The target is the signal recognition particle 19 kDa protein of a Candidatus Bathyarchaeota archaeon.

Target sequence: MLRVISLRGRGKIRIWPAYFNIQYSREEGRRVPRSIAVRDPKIDELEKAALELGLKPILKPGAAYSKHPWKKTGVLLVDKKGSKKETIKMIAEELK

Starting nanobody (VHH) sequence: DVQLVESGGGLVQPGGSLRLSCAASGFTFSSYSMGWFRQAPGKEREFIGAITGSGRDTYYAISERGRFTISRDNSKNTLYLQMNSLRPEDTAVYYCAAVNSGDEIIFFPETYDYWGQGTLVTVSS

The two are predicted to dock like this:
């Protein structure tokens, strides 16, 4: 039986709090330079930033990043503006 | 046939409290995330907060943090909004809404699948 595919998340990218966390190495999941990273960002701070940027976020609050399966930080599904890398940088700058 | 029915609205003095209920039927309640919205005269429908299908996770608009509490009782197919420290600017029609995704929090009204008819809350001295 084919599931009905939801269009709500189509074309969106996953944005994890770990991407922005100054306390993580890149191997641990940080995806921005320390100069634009922040200490222990929370999912609601990411959601606020994504809303301000017009990225139309959807929140999955019970999700855990694969590198930290014990920590249910949640994940945002956001529209891209440019590449995924560019979108991540925009969010990092809005968090600061 | 899906139905959401809000109740509990009315006239309350500033500083007072109200608890709104939203009775659901026609769908598997626990499989749906639920949201509360309000619409004041002349304004767009405003997101208040939402709760996942299991009830484990809640999310609130920044302006409402600390005053409002969303809960659900999946055994009674009922969603609740407890509103404390009410102000005249809280005067609005309050709506519950359901989206067929129990693990997502949805902020935009156009994404919700089902809506109640609303219940009026008036905060006035």
């Amino acid at each position: 039986m084919l599931r009905v595919i939801s269009l709500r998340g189509r074309g969106k990218i996953r944005i994890w709090p770990a991407y922005f966390n100054i306390q993580y190495s890149r191997e641990e999941g940080r995806r921005v330079p320390r100069s634009i990273a922040v200490r222990d960002p929370k999912i609601d701070e990411l959601e606020k930033a994504a809303l301000e940027l017009g990225l139309k976020p959807i929140l999955k609050p019970g999700a855990a990043y694969s590198k930290h399966p014990w920590k249910k930080t949640g994940v945002l599904l956001v529209d891209k503006k440019g590449s995924k890398k560019e979108t991540i940088k925009m969010i990092a700058e809005e968090l600061k | 046939d899906v139905q959401l029915v809000e109740s509990g609205g009315g006239l309350v003095q500033p500083g007072g409290s109200l608890r709104l209920s939203c009775a659901a039927s026609g769908f598997t309640f626990s499989s749906y995330s639920m949201g509360w919205f309000r619409q004041a005269p002349g304004k767009e429908r405003e997101f208040i907060g939402a709760i996942t299908g299991s009830g484990r996770d809640t999310y609130y608009a920044i302006s409402e943090r600390g005053r409002f509490t969303i809960s659900r009782d999946n055994s009674k197919n009922t969603l609740y909004l407890q509103m404390n420290s009410l102000r005249p600017e809280d005067t609005a029609v309050y709506y519950c809404a359901a989206v067929n995704s129990g693990d997502e929090i949805i902020f935009f009204p156009e994404t919700y699948d089902y809506w109640g008819q609303g219940t009026l809350v008036t905060v006035s001295s």

Every structure and every effect on binding described here is computed rather than measured.

The first trial mutates the binder's Phe108 to Gln (residues are numbered sequentially along each chain). This CDR3 phenylalanine rests against the target's Leu51 and Lys56. Assessed against the target, the variant shows a large predicted loss in affinity. It can no longer be placed reliably on the target, probably because a polar amide is a poor partner for a leucine and the hydrocarbon stem of a lysine.

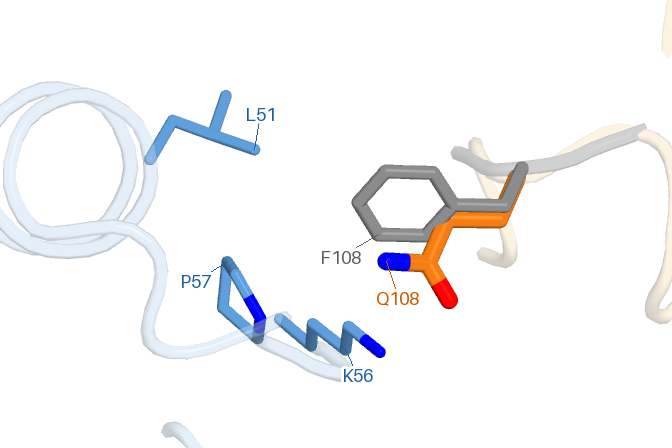
Phe108 to Gln, laid onto the earlier design's pose, with the old side chain gray, the new one orange and the target's Leu51, Lys56 and Pro57 blue. Only one of the repeated predictions is pictured each time, with dashes for its possible hydrogen bonds; the discussion ignores those that don't recur across predictions.

The second trial mutates Asp57 to Phe in CDR2, where the aspartate lies against the target's Pro61. The change increases the binder's predicted affinity and is carried forward. The ring covers both Pro61 and Gly62, a loop surface that offers no charge to pair with and plausibly suits an aromatic face better than a carboxylate.

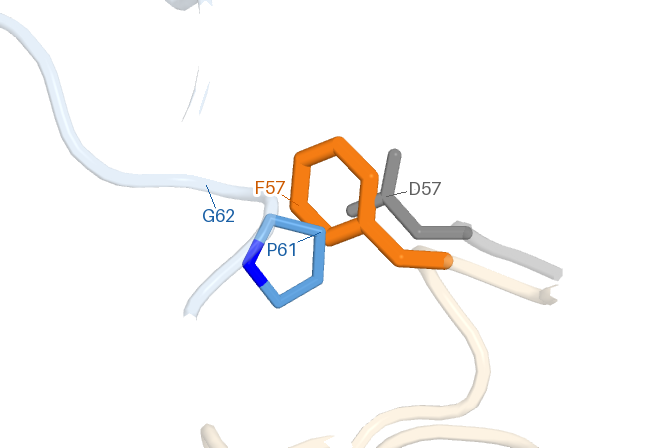
Asp57 to Phe, beside the target's Pro61 and Gly62.

The third trial mutates Asp103 to Glu, at a CDR3 position that only grazes the target's Leu59, Lys60 and Pro61. With this mutation, the binder is predicted to grip the target worse. No dependable binding arrangement emerges, and the aspartate's slight contacts do not explain why an extra methylene should matter.

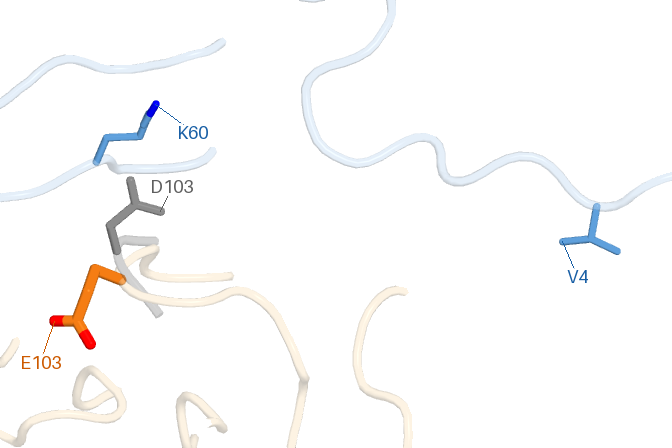
Asp103 to Glu, with the target's Val4 and Lys60.

The fourth trial mutates Phe108 to Pro, replacing a ring that now touches the target's Leu51, Lys56 and Pro57. The modelled interaction is severely undermined, and the binder's placement becomes uncertain. Proline is nonpolar, but it probably lacks the reach to cover this patch and may also distort the CDR3 backbone.

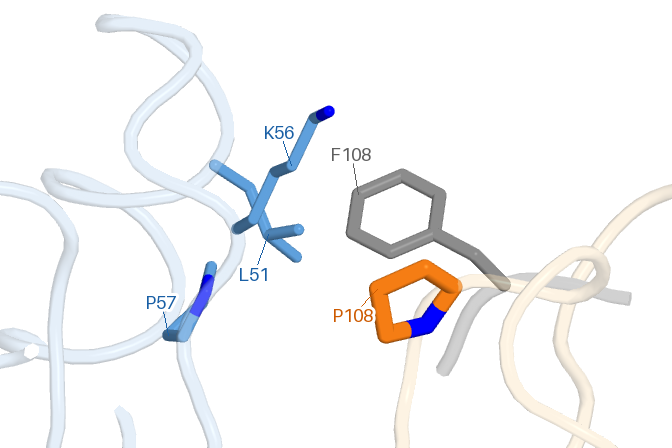
Phe108 to Pro, with the target's Leu51, Lys56 and Pro57.

The fifth trial mutates Ile105 to Tyr in CDR3. The isoleucine sits against the target's Leu59 and Pro61, and its backbone is hydrogen-bonded to that of Leu59. Checked in silico, this looks like a major downgrade. The variant has no well-defined position on the target, suggesting that the larger ring cannot fit where the two backbones come so close.

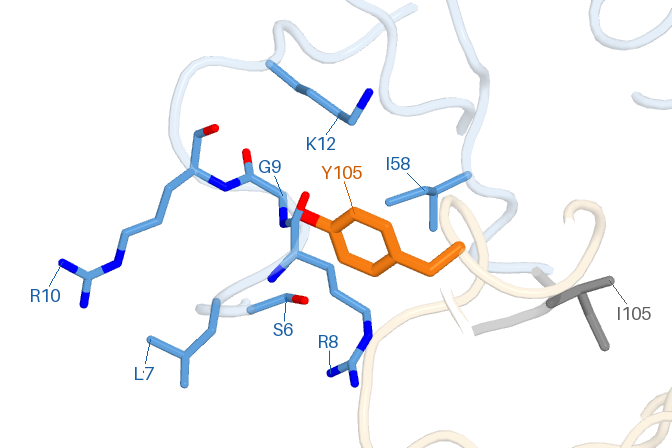
Ile105 to Tyr, laid onto the earlier design's pose, with target residues including Arg8, Lys12 and Ile58.

The sixth trial combines Tyr59 to Arg in CDR2 with Glu104 to Tyr in CDR3. The binder's Tyr59 touches the target's Asp44 and Leu59 and hydrogen-bonds to Glu47, while Glu104 lies along the target's Ile58 and Lys60, forming a salt bridge with the latter. The pair is a predicted improvement on the best design so far, and both mutations are kept.

Arg59 forms a salt bridge with Glu47 and still touches Leu59, while Tyr104 retains Ile58 and Lys60 and reaches the target's Leu77. The binder also shifts, so that its Asp113 pairs with the target's Arg3 and its Val99 and Thr111 leave the target's Arg8. Better charge matching and wider nonpolar contact may both help, but neither mutation can be credited alone.

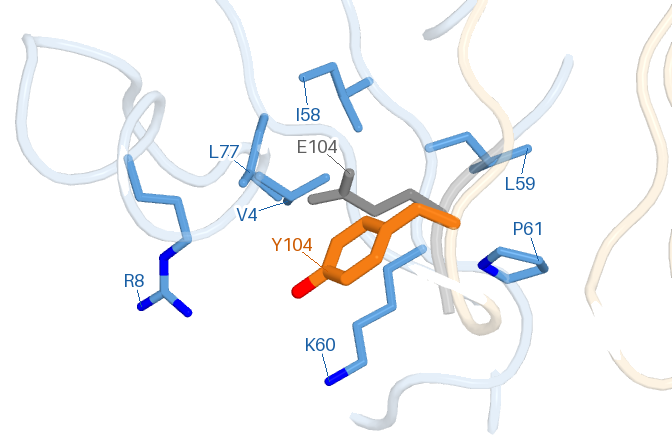
Glu104 to Tyr, with target residues including Ile58, Lys60 and Leu77.

The seventh trial mutates Asp103 to Glu in this new background, where the aspartate still only brushes the target's Leu59, Lys60 and Pro61. The variant shows essentially no change in predicted affinity, and Asp103 stays. The longer side chain forms a salt bridge with Lys60, whose benefit may be offset by lost hydration and flexibility. Set beside the third trial, this shows that a mutation's effect can depend on the rest of the design.

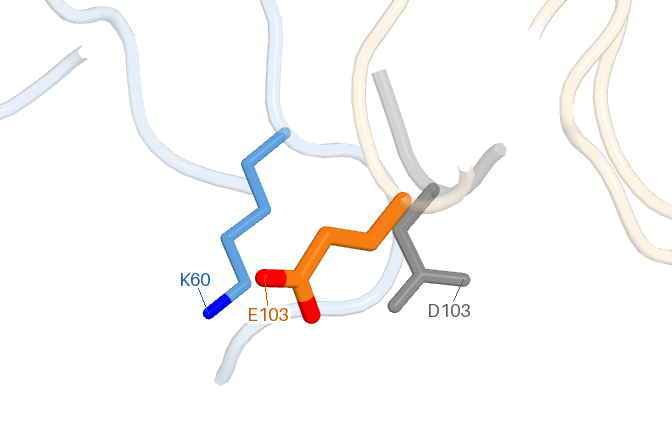
Asp103 to Glu, beside the target's Lys60.

The eighth trial mutates the binder's Phe57 to Glu, replacing the ring that lies on the target's Pro61. The change decreases predicted affinity. Glutamate still touches Pro61, but like the original aspartate it presumably pays a price for holding a charge against a nonpolar surface.

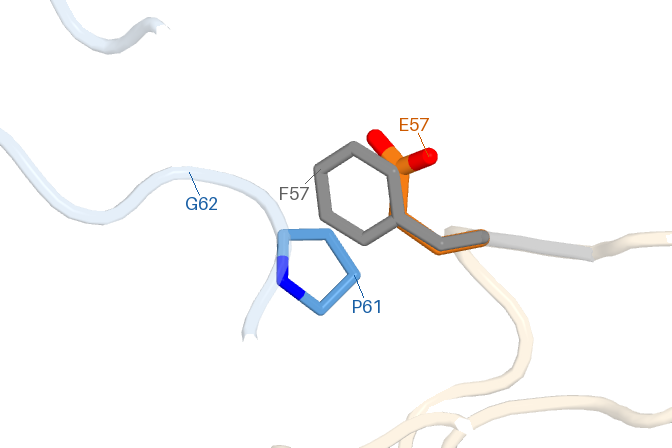
Phe57 to Glu, with the target's Pro61 and Gly62.

The ninth trial pairs Phe57 to His with Arg59 to Asn in CDR2. The phenylalanine contacts the target's Pro61, and the arginine its Glu47 and Leu59. With these mutations, the binder is expected to grip the target far worse. It shifts position, with His57 remaining on Pro61 and Asn59 keeping only a hydrogen bond to Glu47. Losing the salt bridge and the Leu59 contact is a likely cost, although the more polar ring may also contribute.

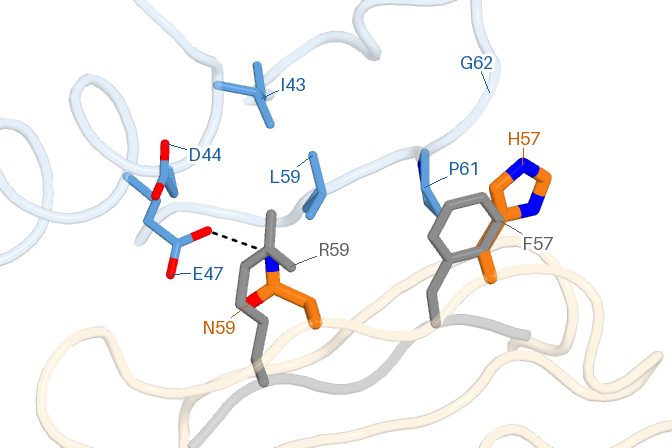
Arg59 to Asn and Phe57 to His, with target residues including Glu47, Leu59 and Pro61.

The tenth trial mutates Ser101 to Glu, at a CDR3 position in marginal contact with the target's Val4. The computed interaction is greatly weakened, and no reliable complex is obtained. So faint a contact does not explain the result, though the loop may be unable to accommodate a larger, charged residue here.

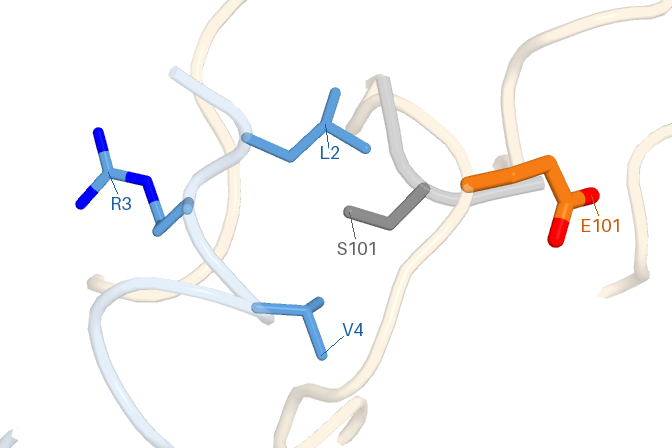
Ser101 to Glu, laid onto the earlier design's pose, with the target's Leu2, Arg3 and Val4.

The eleventh trial mutates the binder's Tyr104 to Phe, removing the hydroxyl from a ring that meets the target's Ile58, Lys60 and Leu77. In silico, this looks like a downgrade. Phenylalanine keeps those contacts and adds the target's Ile5, so the contacts do not account for the loss. The hydroxyl may suit a partly exposed site, but no hydrogen bond to the target is seen.

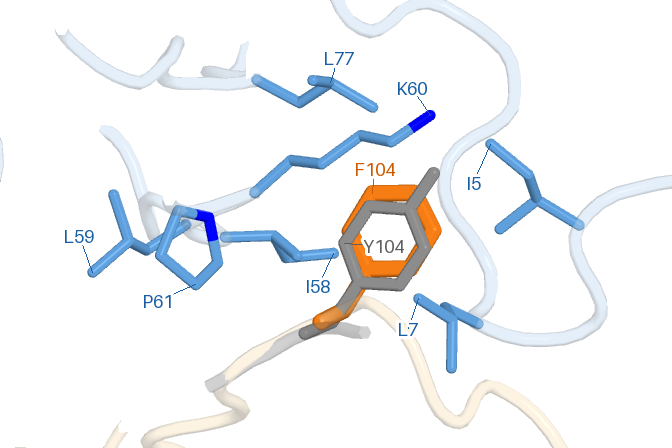
Tyr104 to Phe, with target residues including Ile5, Ile58, Lys60 and Leu77.

The twelfth trial mutates Phe107 to Lys in CDR3, where the ring nestles against the target's Glu47, Pro57 and Leu59. The result is a large predicted regression from the best design so far. Lysine gains a salt bridge with Glu47 but gives up the ring's packing, which suggests that covering this surface is worth more than another charge pair with a glutamate already engaged by the binder's Arg59.

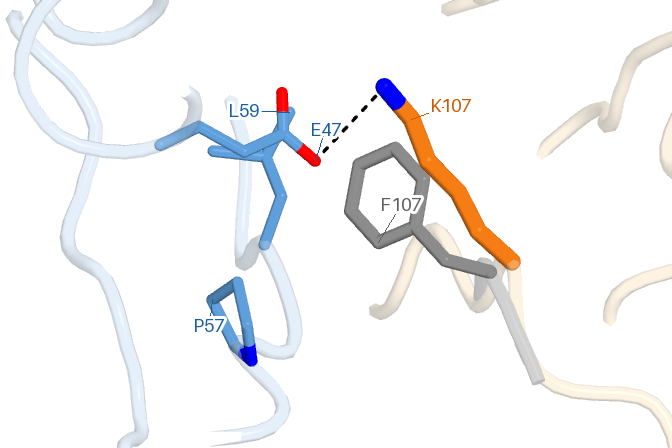
Phe107 to Lys, with the target's Glu47, Pro57 and Leu59.

The thirteenth trial mutates Asp113 to Gln, neutralizing a CDR3 residue that forms a salt bridge with the target's Arg3. The variant's computed affinity is about unchanged, and it is not adopted. Glutamine makes no lasting contact with the target, so the bridge, which involves a possibly mobile chain end, appears to contribute little.

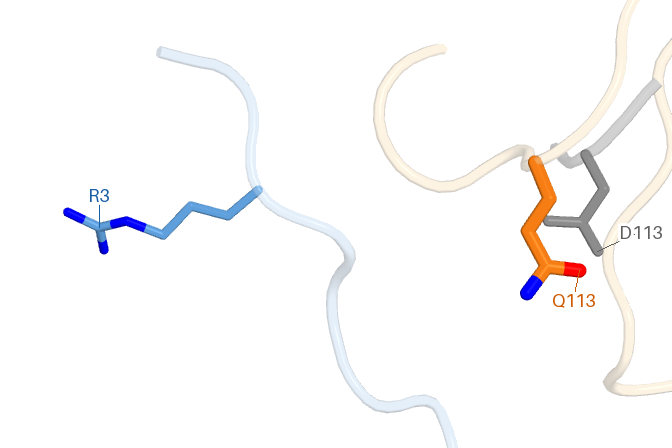
Asp113 to Gln, beside the target's Arg3.

The fourteenth trial mutates the binder's Arg59 to Ser, replacing the side chain that pairs with the target's Glu47 and leans on its Leu59. The change lowers the binder's predicted affinity. Serine scarcely reaches Glu47 and loses Leu59, consistent with a position that benefits from length, positive charge or both.

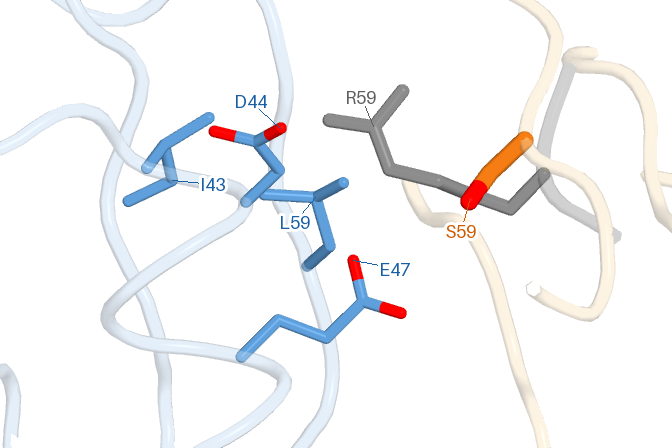
Arg59 to Ser, with the target's Ile43, Asp44, Glu47 and Leu59.

The fifteenth trial mutates Phe57 to Tyr, adding a hydroxyl to the CDR2 ring on the target's Pro61. The binder is predicted to grip the target about as well as before, and Phe57 is retained. Tyrosine makes the same contact, supporting the idea that the aromatic face is what matters here.

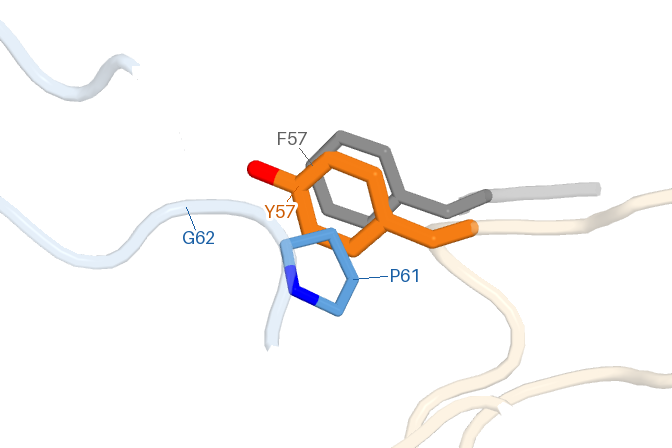
Phe57 to Tyr, with the target's Pro61 and Gly62.

The sixteenth trial mutates Thr111 to Tyr in CDR3, where the threonine only skims the target's Arg3. The modelled interaction is reinforced, and the mutation is carried forward. Tyr111 hydrogen-bonds to the target's Lys12 and settles against Ile58. Its greater reach probably lets a nearly idle position offer both a polar tip and a nonpolar ring to these strand residues.

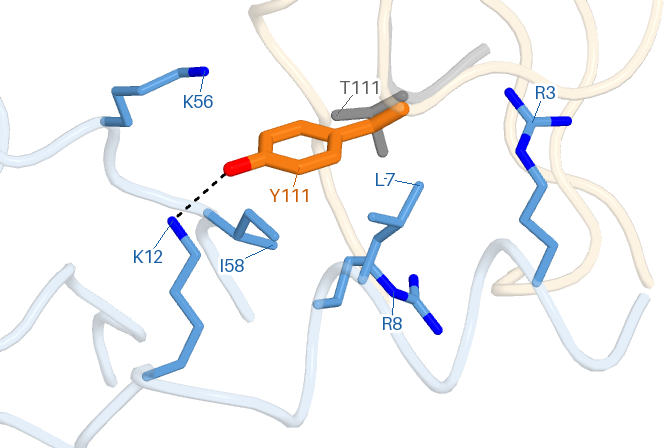
Thr111 to Tyr, with target residues including Arg3, Lys12 and Ile58.

The seventeenth trial combines Asp103 to Leu with Ile106 to Glu in CDR3. The aspartate now rests on the target's Lys60, and the isoleucine lightly touches its Ile58. Checked computationally, the pair looks like a severe downgrade. Leu103 stays on Lys60, Glu106 contacts Ile58, and both Glu106 and the binder's Asp113 form salt bridges with the target's Arg8. Tyr111, however, loses its hold on Lys12 and Ile58. That loss may outweigh the new charge pairs, though the effects of the two mutations cannot be separated.

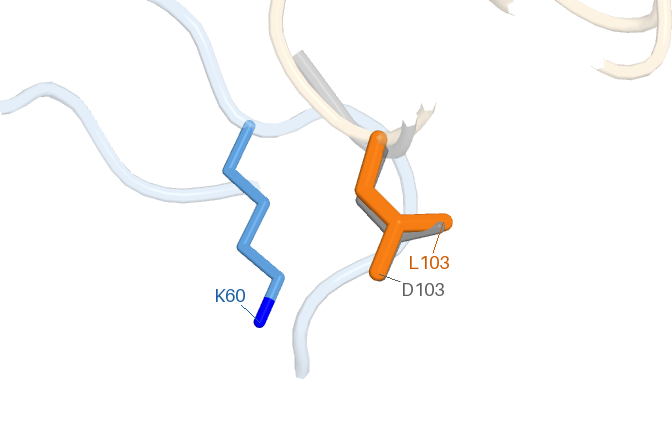
Asp103 to Leu, beside the target's Lys60.

The eighteenth trial pairs Tyr104 to Phe with Phe108 to Leu in CDR3. The tyrosine contacts the target's Ile58, Lys60 and Leu77, and Phe108 its Leu51 and Lys56. The prediction is no real change from the best design so far, and neither mutation is kept. Both new residues preserve the old contacts, Phe104 adds the target's Leu59, and the binder's Tyr111 gains a hydrogen bond to the Lys56 backbone. Leucine thus seems to supply the nonpolar bulk that glutamine and proline do not. Whether it offsets a cost of Phe104 is unclear, since the background has changed since the eleventh trial.

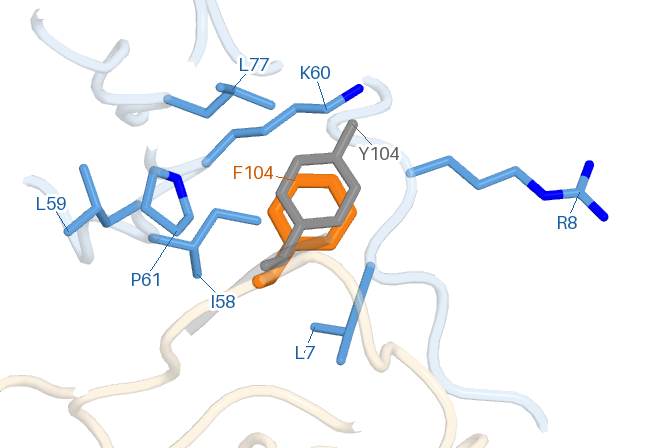
Tyr104 to Phe, with target residues including Ile58, Leu59, Lys60 and Leu77.

The nineteenth trial mutates the binder's Tyr104 to Trp, enlarging the ring that lies on the target's Ile58, Lys60 and Leu77. The variant shows a loss in predicted affinity. Tryptophan keeps these partners and also reaches the target's Leu59 and Val75, so lost contact is not the explanation. As phenylalanine alone also fares worse, the site may prefer tyrosine's particular size and polarity.

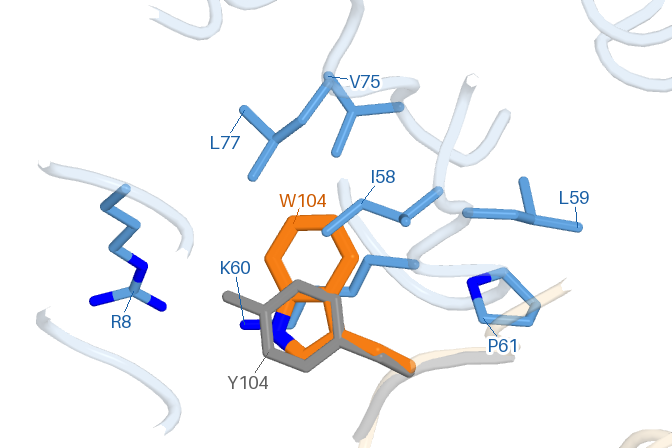
Tyr104 to Trp, with target residues including Ile58, Lys60, Val75 and Leu77.

The best design overall is that of the sixteenth trial, which carries Asp57 to Phe, Tyr59 to Arg, Glu104 to Tyr and Thr111 to Tyr. Its interface is modelled with confidence, and it is predicted to bind far better than the starting nanobody.

Final sequence: DVQLVESGGGLVQPGGSLRLSCAASGFTFSSYSMGWFRQAPGKEREFIGAITGSGRFTRYAISERGRFTISRDNSKNTLYLQMNSLRPEDTAVYYCAAVNSGDYIIFFPEYYDYWGQGTLVTVSS

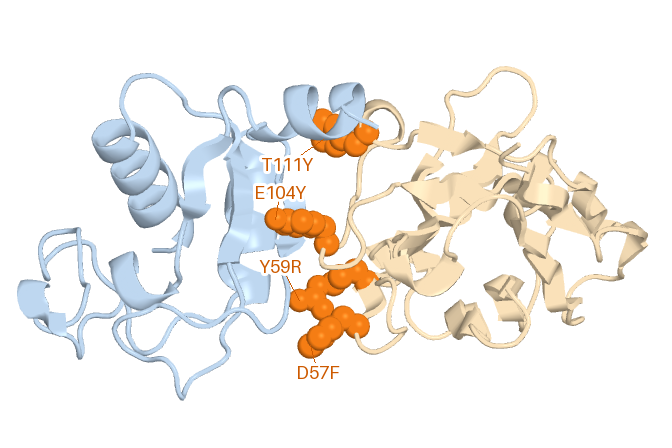
The whole final complex, with the target pale blue, the binder pale orange and the side chains that differ from the start as orange spheres.

The predictions favor a binder that covers the target from Lys56 to Pro61, together with the neighboring helix, mainly through nonpolar and aromatic side chains in CDR3. Ile105 pairs its backbone with the target's Leu59, Phe107 covers Glu47, Pro57 and Leu59, and position 108 needs hydrophobic bulk against Leu51 and Lys56, from phenylalanine or perhaps leucine. Tyrosine is favored at 104, over the target's Ile58, Lys60 and Leu77, and at 111, where it reaches Lys12 and Ile58. In CDR2, the preference is for phenylalanine or tyrosine at 57, on the target's Pro61, and a long, positive arginine at 59, facing Glu47.

The predictions argue against acidic residues at binder position 57, short ones at 59, glutamate at 101, tyrosine at 105, lysine at 107, glutamine or proline at 108, and the combination of Leu103 with Glu106. More generally, they favor preserving the central packing over adding salt bridges or sheer contact area, neither of which reliably improves predicted binding to this target.